The target is precorrin-6A synthase (deacetylating).

Target sequence: MKTILVVGIGTGSAEHLTIAAIEALNRADVLFVPDKGIGKGELADVRREIIARFVRQSDPRQIGYAVPRRDAANPDYGRGVAEWHMALAEIFGLLISDVPQGGTGAFLVWGDPGLYDSTLRILEHVSEPIAVEVIPGITAIQALTAAHGIALNRIGEPVLITPGRQLAAVETDTVVMLDGRMAFLDADPDLDIFWGAYLGTAQQILVAGRLGDVRDQIVVMRAEARERHGWIMDTYLLRKPE

Starting binder sequence: SDEDEQLADNARRAARYLRAGLIYYNAQMQLVAEDGGDSEESKEKRRDAEEFLLAAIDEAIKALQRRR

Co-folded model of the target and the binder:
């Protein structure tokens, strides 16, 4: 039986790797990296640094693969998601066929496999018998709160995690991810916001304050950063003031 | 022979890449048609689907050319 490791590698710093992640990468006979045919140069550089820095084997076997884009900014999970999973399941089955019998393959996953990542769901559709092991990683949520120097939850209070398109009236402290449409623009301006882009990377940008006071600044900074880098990746926390 | 086994393995690998490409392409084109096809979102879906299918075809070609 083959072992498939699903390894969270953090959001943009090689130093996000846990010791468990490093040991997992070093147990693998084959590393699977999703970067063929779909360019994100800066994140590919971080991935290459992780492997060069922490994988003890010289020239470890790496297999890249093409990844179809998922429409995360408009996540109708009932439309197109199943077909996206089926397309990746064909690729995953082929990748796993290259793992030696009794051997170990590792999928490198940005952030953590349990948070807005489909690798585990796709592996369920692989027909070959496999043993799956999950190694957690630092999420954008942890990178956000660390960068702002805040605790995620207030004492005894819940926290909601939502994609941007599902954002409703904020009654509970709410982390918003996958927000291509800047859902904060429609939120109560009396909320507090802690916003970050490119968390964990050298390009990290942070804004915090009363939403009505800072939202226009965030829009401008976000647009300028997207123009400069060709892509945008941001996360934020909304909460009612004390 | 080893060459016959290699060619059969190459063909199976190529077929799986093509299948992945076509599954995604056909699904995205259906969403484009349902949305009327003219929005910026529909144009992006079409470009993404075409790009992924081209990448899958490229991988299929590489798979057919593989040597042991």
């Amino acid at each position: 039986m083959k072992t498939i490791l699903v390894v969270g590698i953090g959001t943009g710093s090689a130093e996000h790797l846990t010791i468990a992640a490093i040991e997992a990468l070093n147990r693998a006979d084959v590393l699977f990296v999703p970067d063929k045919g779909i360019g994100k140069g800066e994140l590919a550089d971080v991935r290459r640094e992780i492997i060069a820095r922490f994988v003890r084997q010289s020239d470890p076997r790496q297999i890249g693969y093409a990844v179809p884009r998922r429409d995360a900014a408009n996540p109708d999970y009932g439309r197109g998601v199943a077909e996206w999973h089926m397309a990746l399941a064909e690729i995953f089955g082929l990748l796993i066929s290259d793992v030696p019998q009794g051997g170990t393959g590792a999928f490198l996953v940005w952030g953590d496999p349990g948070l807005y990542d489909s690798t585990l769901r796709i592996l369920e559709h692989v027909s070959e018998p496999i043993a799956v092991e999950v190694i957690p990683g630092i999420t954008a949520i942890q990178a956000l709160t660390a960068a702002h120097g805040i605790a995620l939850n207030r004492i005894g209070e819940p926290v909601l995690i939502t994609p941007g398109r599902q954002l409703a009236a904020v009654e509970t402290d709410t982390v918003v991810m996958l927000d291509g449409r800047m859902a904060f623009l429609d939120a109560d301006p009396d909320l507090d916001i802690f916003w970050g882009a490119y968390l964990g990377t050298a390009q990290q940008i942070l804004v915090a304050g009363r939403l009505g006071d800072v939202r226009d600044q965030i829009v401008v900074m976000r647009a300028e950063a997207r123009e400069r880098h060709g892509w945008i990746m941001d996360t934020y926390l909304l909460r009612k003031p004390e | 022979s080893d060459e016959d086994e290699q060619l059969a393995d190459n063909a199976r690998r190529a077929a799986r890449y093509l299948r992945a490409g076509l599954i995604y392409y056909n699904a995205q084109m259906q969403l484009v048609a349902e949305d009327g096809g003219d929005s910026e979102e529909s144009k992006e879906k079409r470009r993404d689907a075409e790009e992924f299918l081209l990448a899958a075809i490229d991988e299929a070609i590489k798979a057919l050319q593989r040597r042991r």

Every structure and outcome here is a computed prediction, and none has been tested in the laboratory.

The first mutant, Arg19Lys/Ala20Tyr, is predicted to bind more weakly than the starting design. Both changes lie in the binder's first helix, where Arg19 forms a salt bridge with target Glu90 and Ala20 nestles against target Ala87, Glu90 and Ile91. The mutant cannot be placed reliably on the target, so its contacts are unknown. Lysine keeps the positive charge, whereas tyrosine puts a large ring where a methyl group sat, so crowding at position 20 is the likelier cause.

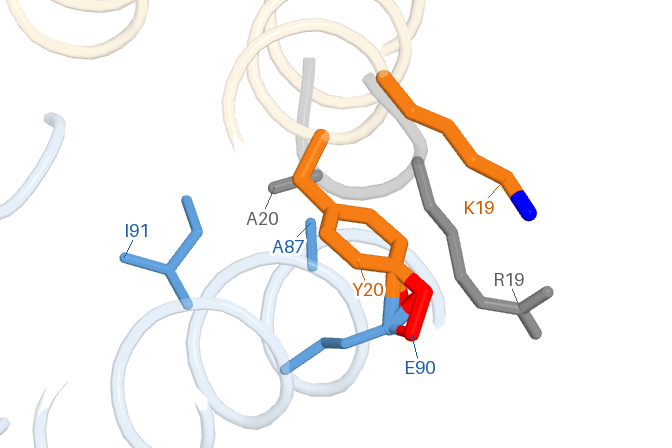
Arg19Lys/Ala20Tyr beside target Ala87, Glu90 and Ile91, with old side chains in gray, new ones in orange and target residues in blue. These views use one predicted model apiece and draw its polar contacts as dashes; only those that persist from model to model count as bonds in the text.

Glu41Leu, in the second helix of the starting design, is predicted to be harmful. The glutamate pairs with target Arg181, a salt bridge that uncharged leucine cannot make, and the mutant has no dependable binding position. Losing that attraction may be what unsettles this particular design.

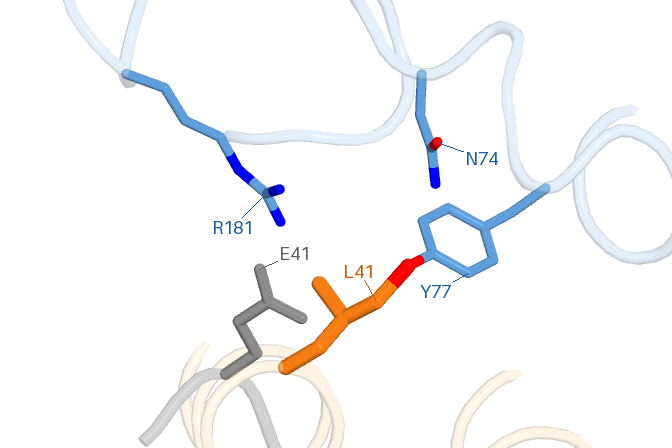
Glu41Leu with target Asn74, Tyr77 and Arg181.

With Glu34Asn, predicted binding is also weaker, and the starting design remains the running best. Binder Glu34, near the end of the first helix, forms a salt bridge with target Arg79. Asparagine is shorter and neutral, so it probably cannot hold that arginine as well, although the mutant's placement is too uncertain to show this.

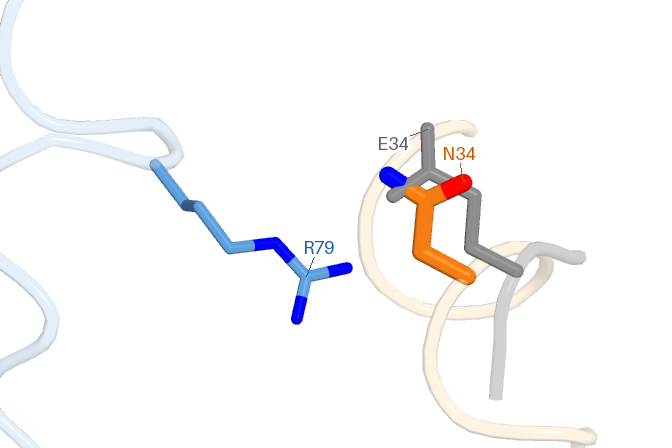
Glu34Asn near target Arg79, with the mutant laid onto the earlier design's pose.

Ile23Ala/Leu31Ala is predicted to bind more tightly and becomes the running best. Both changes trim side chains on the first helix. Ile23 rested on target Glu83 and Met86, whereas Ala23 meets target Trp84. Leu31 lay against target Arg79, whereas Ala31 only grazes target Asp76.

The binder also moves. Its Asp35 and Glu44 gain salt bridges to target Arg165 and Arg70, respectively, while its Arg13 loses the bridge to target Asp98 and its Tyr24 loses a hydrogen bond to the backbone of target Arg69. Smaller side chains may let the helices settle into a better fit, but neither change can be credited alone.

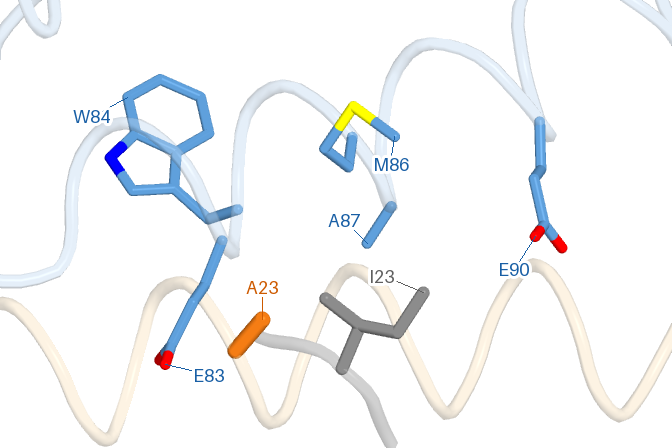
Ile23Ala among target Glu83, Trp84, Met86, Ala87 and Glu90.

Arg16Tyr/Ala20Glu is predicted to bind far more weakly than this new running best. Binder Arg16 lies along target Glu90 and Leu94 and pairs with the glutamate's charge, while binder Ala20 sits against target Ala87 and Ile91. No trustworthy arrangement emerges for the mutant. It removes a positive charge near target Glu90 and adds a negative one at a snug, largely nonpolar spot, so repulsion and the cost of burying a carboxylate are both plausible explanations.

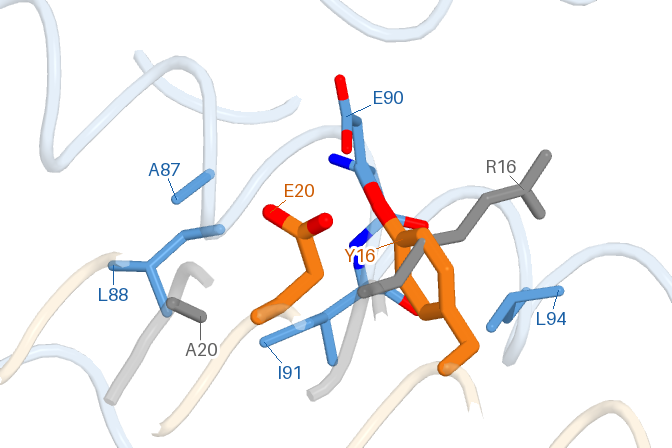
Arg16Tyr/Ala20Glu with target Ala87, Leu88, Glu90, Ile91 and Leu94.

Arg13Ile/Glu44Lys is likewise predicted to be very harmful. In the running best, Arg13 leans on target Leu94, and Glu44, on the second helix, forms salt bridges with target Arg70 and Arg226. The mutant's position is unresolved. Reversing the charge at 44 would turn attraction to those arginines into repulsion, which is a reasonable suspect, though the isoleucine may contribute too.

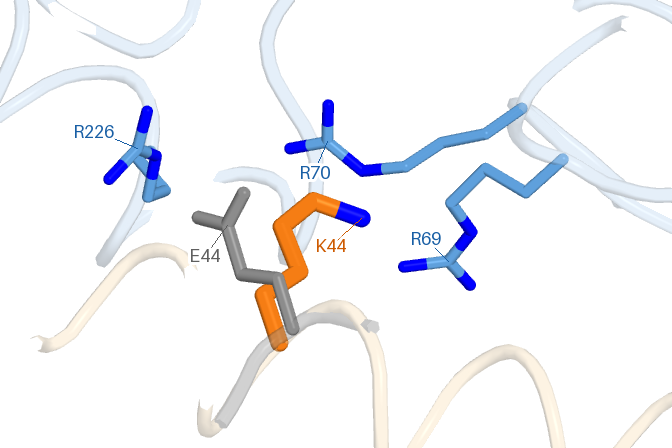
Glu44Lys near target Arg69, Arg70 and Arg226, with the mutant laid onto the earlier design's pose.

Ala56Met is predicted to be helpful and is carried forward alongside Ala23 and Ala31. The alanine, on the second helix, has no lasting contact with the target, while methionine just reaches target Ala66 and Ile91. Its long, flexible, nonpolar side chain probably fills a little space at the edge of a hydrophobic patch. The contact is light, but because this change is made alone, the gain can be assigned to it.

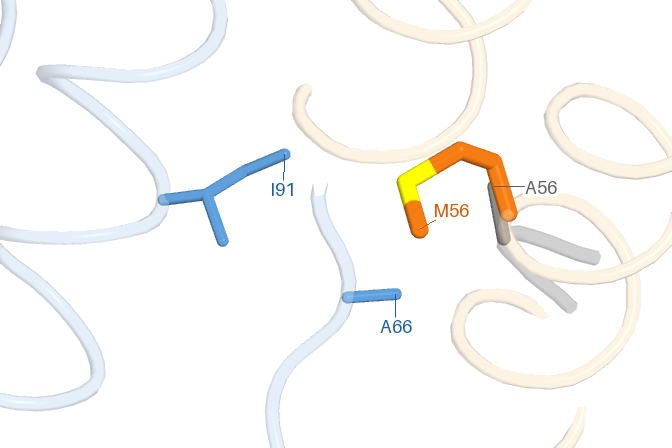
Ala56Met beside target Ala66 and Ile91.

For Arg13Leu/Ala20Gly the prediction is weaker binding, and neither change is kept. Leu13 rests on target Leu94 as the arginine did. Gly20, however, only brushes target Ala87, Leu88 and Ile91, where alanine sat firmly against Ala87 and Ile91. Elsewhere, binder Glu41 gains contact with target Gly180 and binder Asp48 loses its packing against target Arg70. Glycine removes a methyl group from the interface and tends to destabilize helices, so it may account for much of the loss.

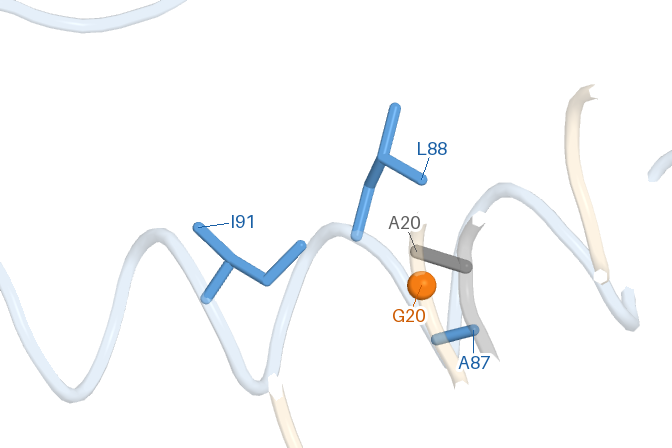
Ala20Gly facing target Ala87, Leu88 and Ile91.

Gln28Trp/Glu41Trp is predicted to bind more weakly than the running best. On the first helix, Gln28 only skims target Arg70 and Tyr77, and Trp28 lies against target Asp71 and Ala72 instead. Trp41 meets target Gly180 and Arg181, but gives up the glutamate's salt bridges to target Arg70, Arg165 and Arg181. Nearby, binder Asp35 switches from target Arg165 to Arg181. The added aromatic surface apparently does not repay the loss of an acid in this arginine-rich region.

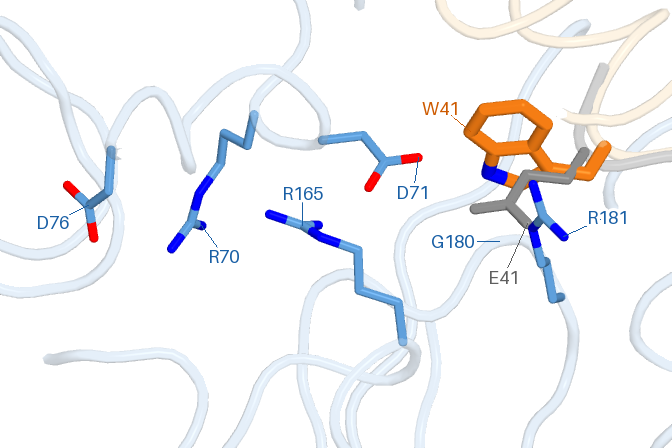
Glu41Trp with target Arg70, Asp71, Asp76, Arg165, Gly180 and Arg181.

Glu44Asp is predicted to be harmless but no improvement, so the running best keeps its glutamate. Glu44 at this stage pairs with target Arg226. Aspartate keeps that bridge and adds one to target Arg70, and binder Asp35 gains one to target Arg181. Either acid seems to serve, and extra salt bridges need not mean tighter predicted binding, perhaps because water competes for exposed charges.

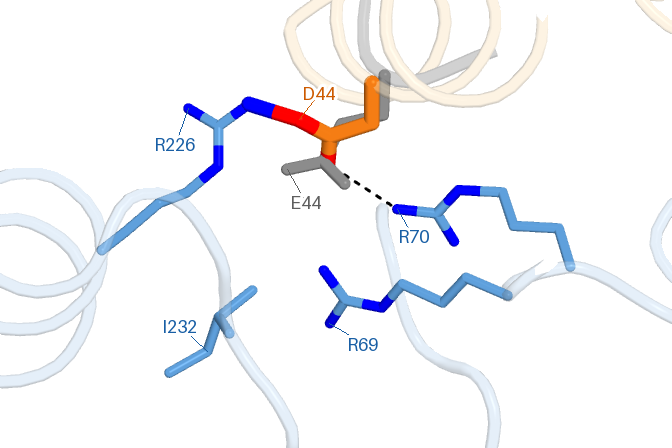
Glu44Asp among target Arg69, Arg70, Arg226 and Ile232.

Ala23Ile/Glu41Leu is predicted to bind more tightly and takes over as the running best, with Ala31 and Met56 retained. Restoring isoleucine trades the contact with target Trp84 for the original ones with Glu83 and Met86. Leu41 lies against target Asn74, in place of the glutamate's bridges to target Arg70, Arg165 and Arg181. The binder shifts again: its Arg13 regains target Asp98 and hydrogen-bonds to target Ser97, while its Asp35 lets go of target Arg165.

Glu41Leu alone was predicted to harm the starting design, and that mutant differs from this one only in lacking Ala31 and Met56. The effect of a change can evidently depend on the rest of the binder, perhaps through how the helices sit on the target.

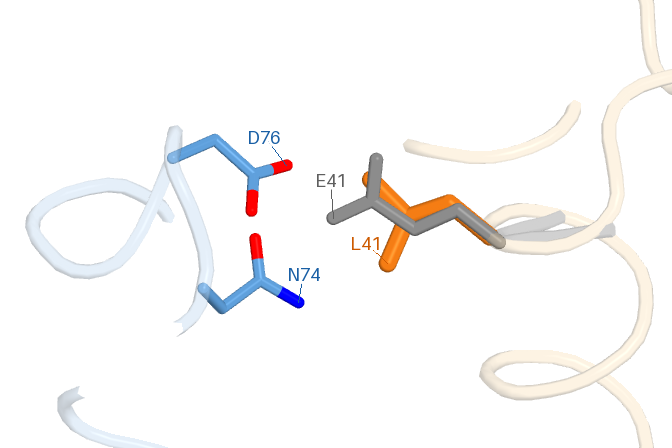
Glu41Leu near target Asn74 and Asp76, with the old binder laid onto the new pose.

Arg13Glu/Ala55Gly is predicted to be harmful. Glu13 still touches target Leu94 but loses the arginine's hydrogen bond to target Ser97 and salt bridge to target Asp98, which an acid would tend to repel. On the second helix, position 55 swaps a faint contact with target Ala66 for one with target Lys36 as the binder moves. The charge reversal is a likely cause, although glycine may also loosen the helix.

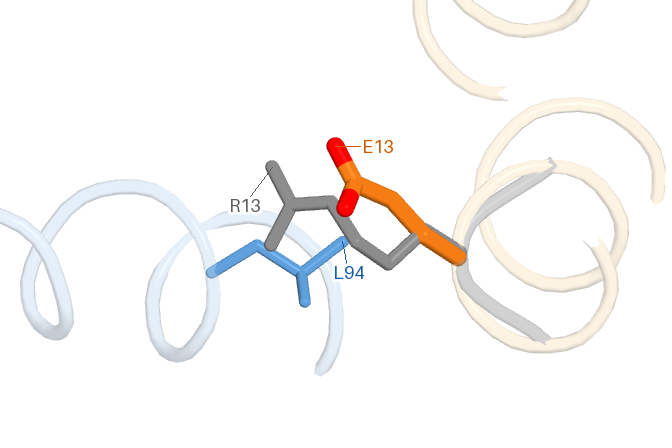
Arg13Glu beside target Leu94, with the old binder laid onto the new pose.

Predicted binding also weakens with Phe52Leu. The phenylalanine, on the second helix, spreads across target Ala66, Val67, Pro68 and Ile91, whereas leucine keeps only Ile91. The binder repositions, and its Arg19 loses the salt bridge to target Glu90. Both side chains are hydrophobic, so the size and flat shape of the ring appear to be what suits this patch.

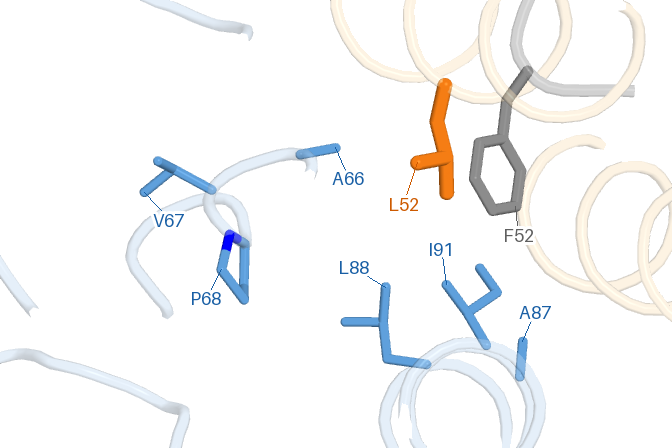
Phe52Leu with target Ala66, Val67, Pro68, Ala87, Leu88 and Ile91.

Ala63Thr leaves predicted binding about the same and is not kept. The position lies near the end of the second helix, and neither residue makes a lasting contact with the target, which fits the lack of effect.

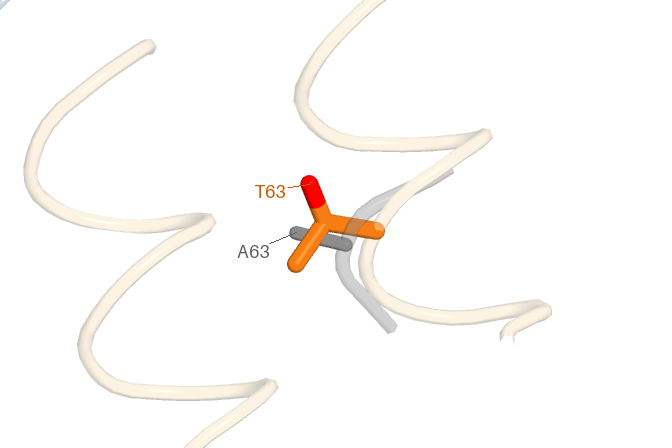
Ala63Thr, with no target residue close enough to be drawn.

Arg16Leu/Glu51Gln is predicted to be roughly neutral, so the running best stands. Leu16 lies against target Glu90 and Leu94 without the arginine's salt bridge, and Gln51, on the second helix, loses a marginal contact with target Arg69. As the binder shifts, its Arg13 loses its links to target Ser97 and Asp98, and its Arg19 the bridge to target Glu90. In return, binder Tyr17 meets target Ile91, binder Ile23 meets target Trp84, and binder Tyr24 hydrogen-bonds to the backbone of target Arg70. The gains and losses may simply cancel.

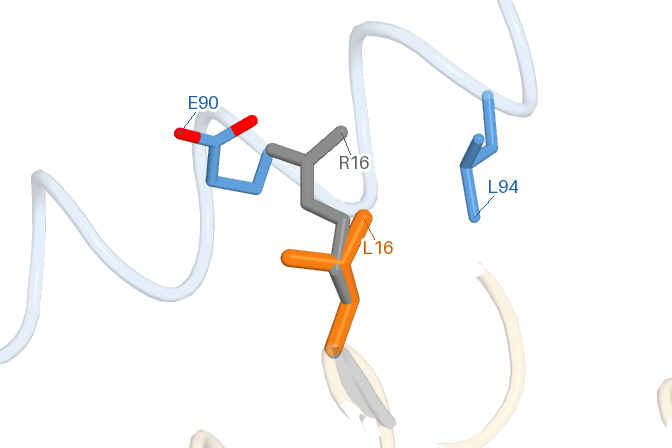
Arg16Leu beside target Glu90 and Leu94, with the old binder laid onto the new pose.

The best design overall is the one reached with Ala23Ile/Glu41Leu. Since position 23 is back to isoleucine, it differs from the start by Leu31Ala/Glu41Leu/Ala56Met. It is predicted to bind far more tightly than the starting design, and its interface is modelled with confidence.

Final binder sequence: SDEDEQLADNARRAARYLRAGLIYYNAQMQAVAEDGGDSELSKEKRRDAEEFLLAMIDEAIKALQRRR

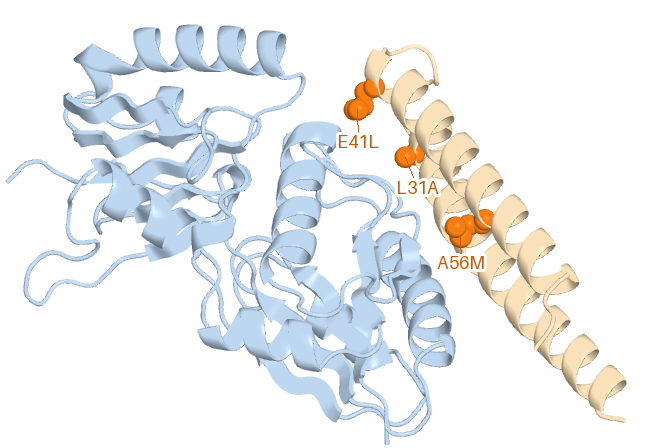
The whole final complex, with the target in pale blue, the binder in pale orange and the side chains that differ from the start as orange spheres.

For this target, the predictions favor a closely fitted nonpolar center. An aromatic ring at binder position 52 covers target Ala66 to Pro68 and Ile91, and a longer nonpolar side chain at 56 adds to the contact with Ile91. On the first helix, Ile23 rests on target Glu83 and Met86, though alanine also works there in a shifted arrangement. Binder Tyr17 meets target Leu94 and binder Tyr24 meets target Pro68 and Trp84, but neither tyrosine is tested by a change. Alanine looks best at 20: tyrosine, glutamate and glycine all appear in mutants predicted to bind more weakly, although always with a second change.

Around that center, the predictions favor complementary charges: binder Arg13 for target Asp98, binder Arg16 and Arg19 for target Glu90, binder Glu34 for target Arg79, and binder Asp48 for target Arg69. There is some latitude, since leucine is tolerated at 16 alongside Gln51, and either acid serves at 44. Leucine at 41 is favored only in the company of Ile23, Ala31 and Met56. The changes to avoid, as far as these predictions go, are shrinking Phe52, removing the acid at 34, reversing the charge at 13 or 44, and putting bulk, charge or glycine at 20.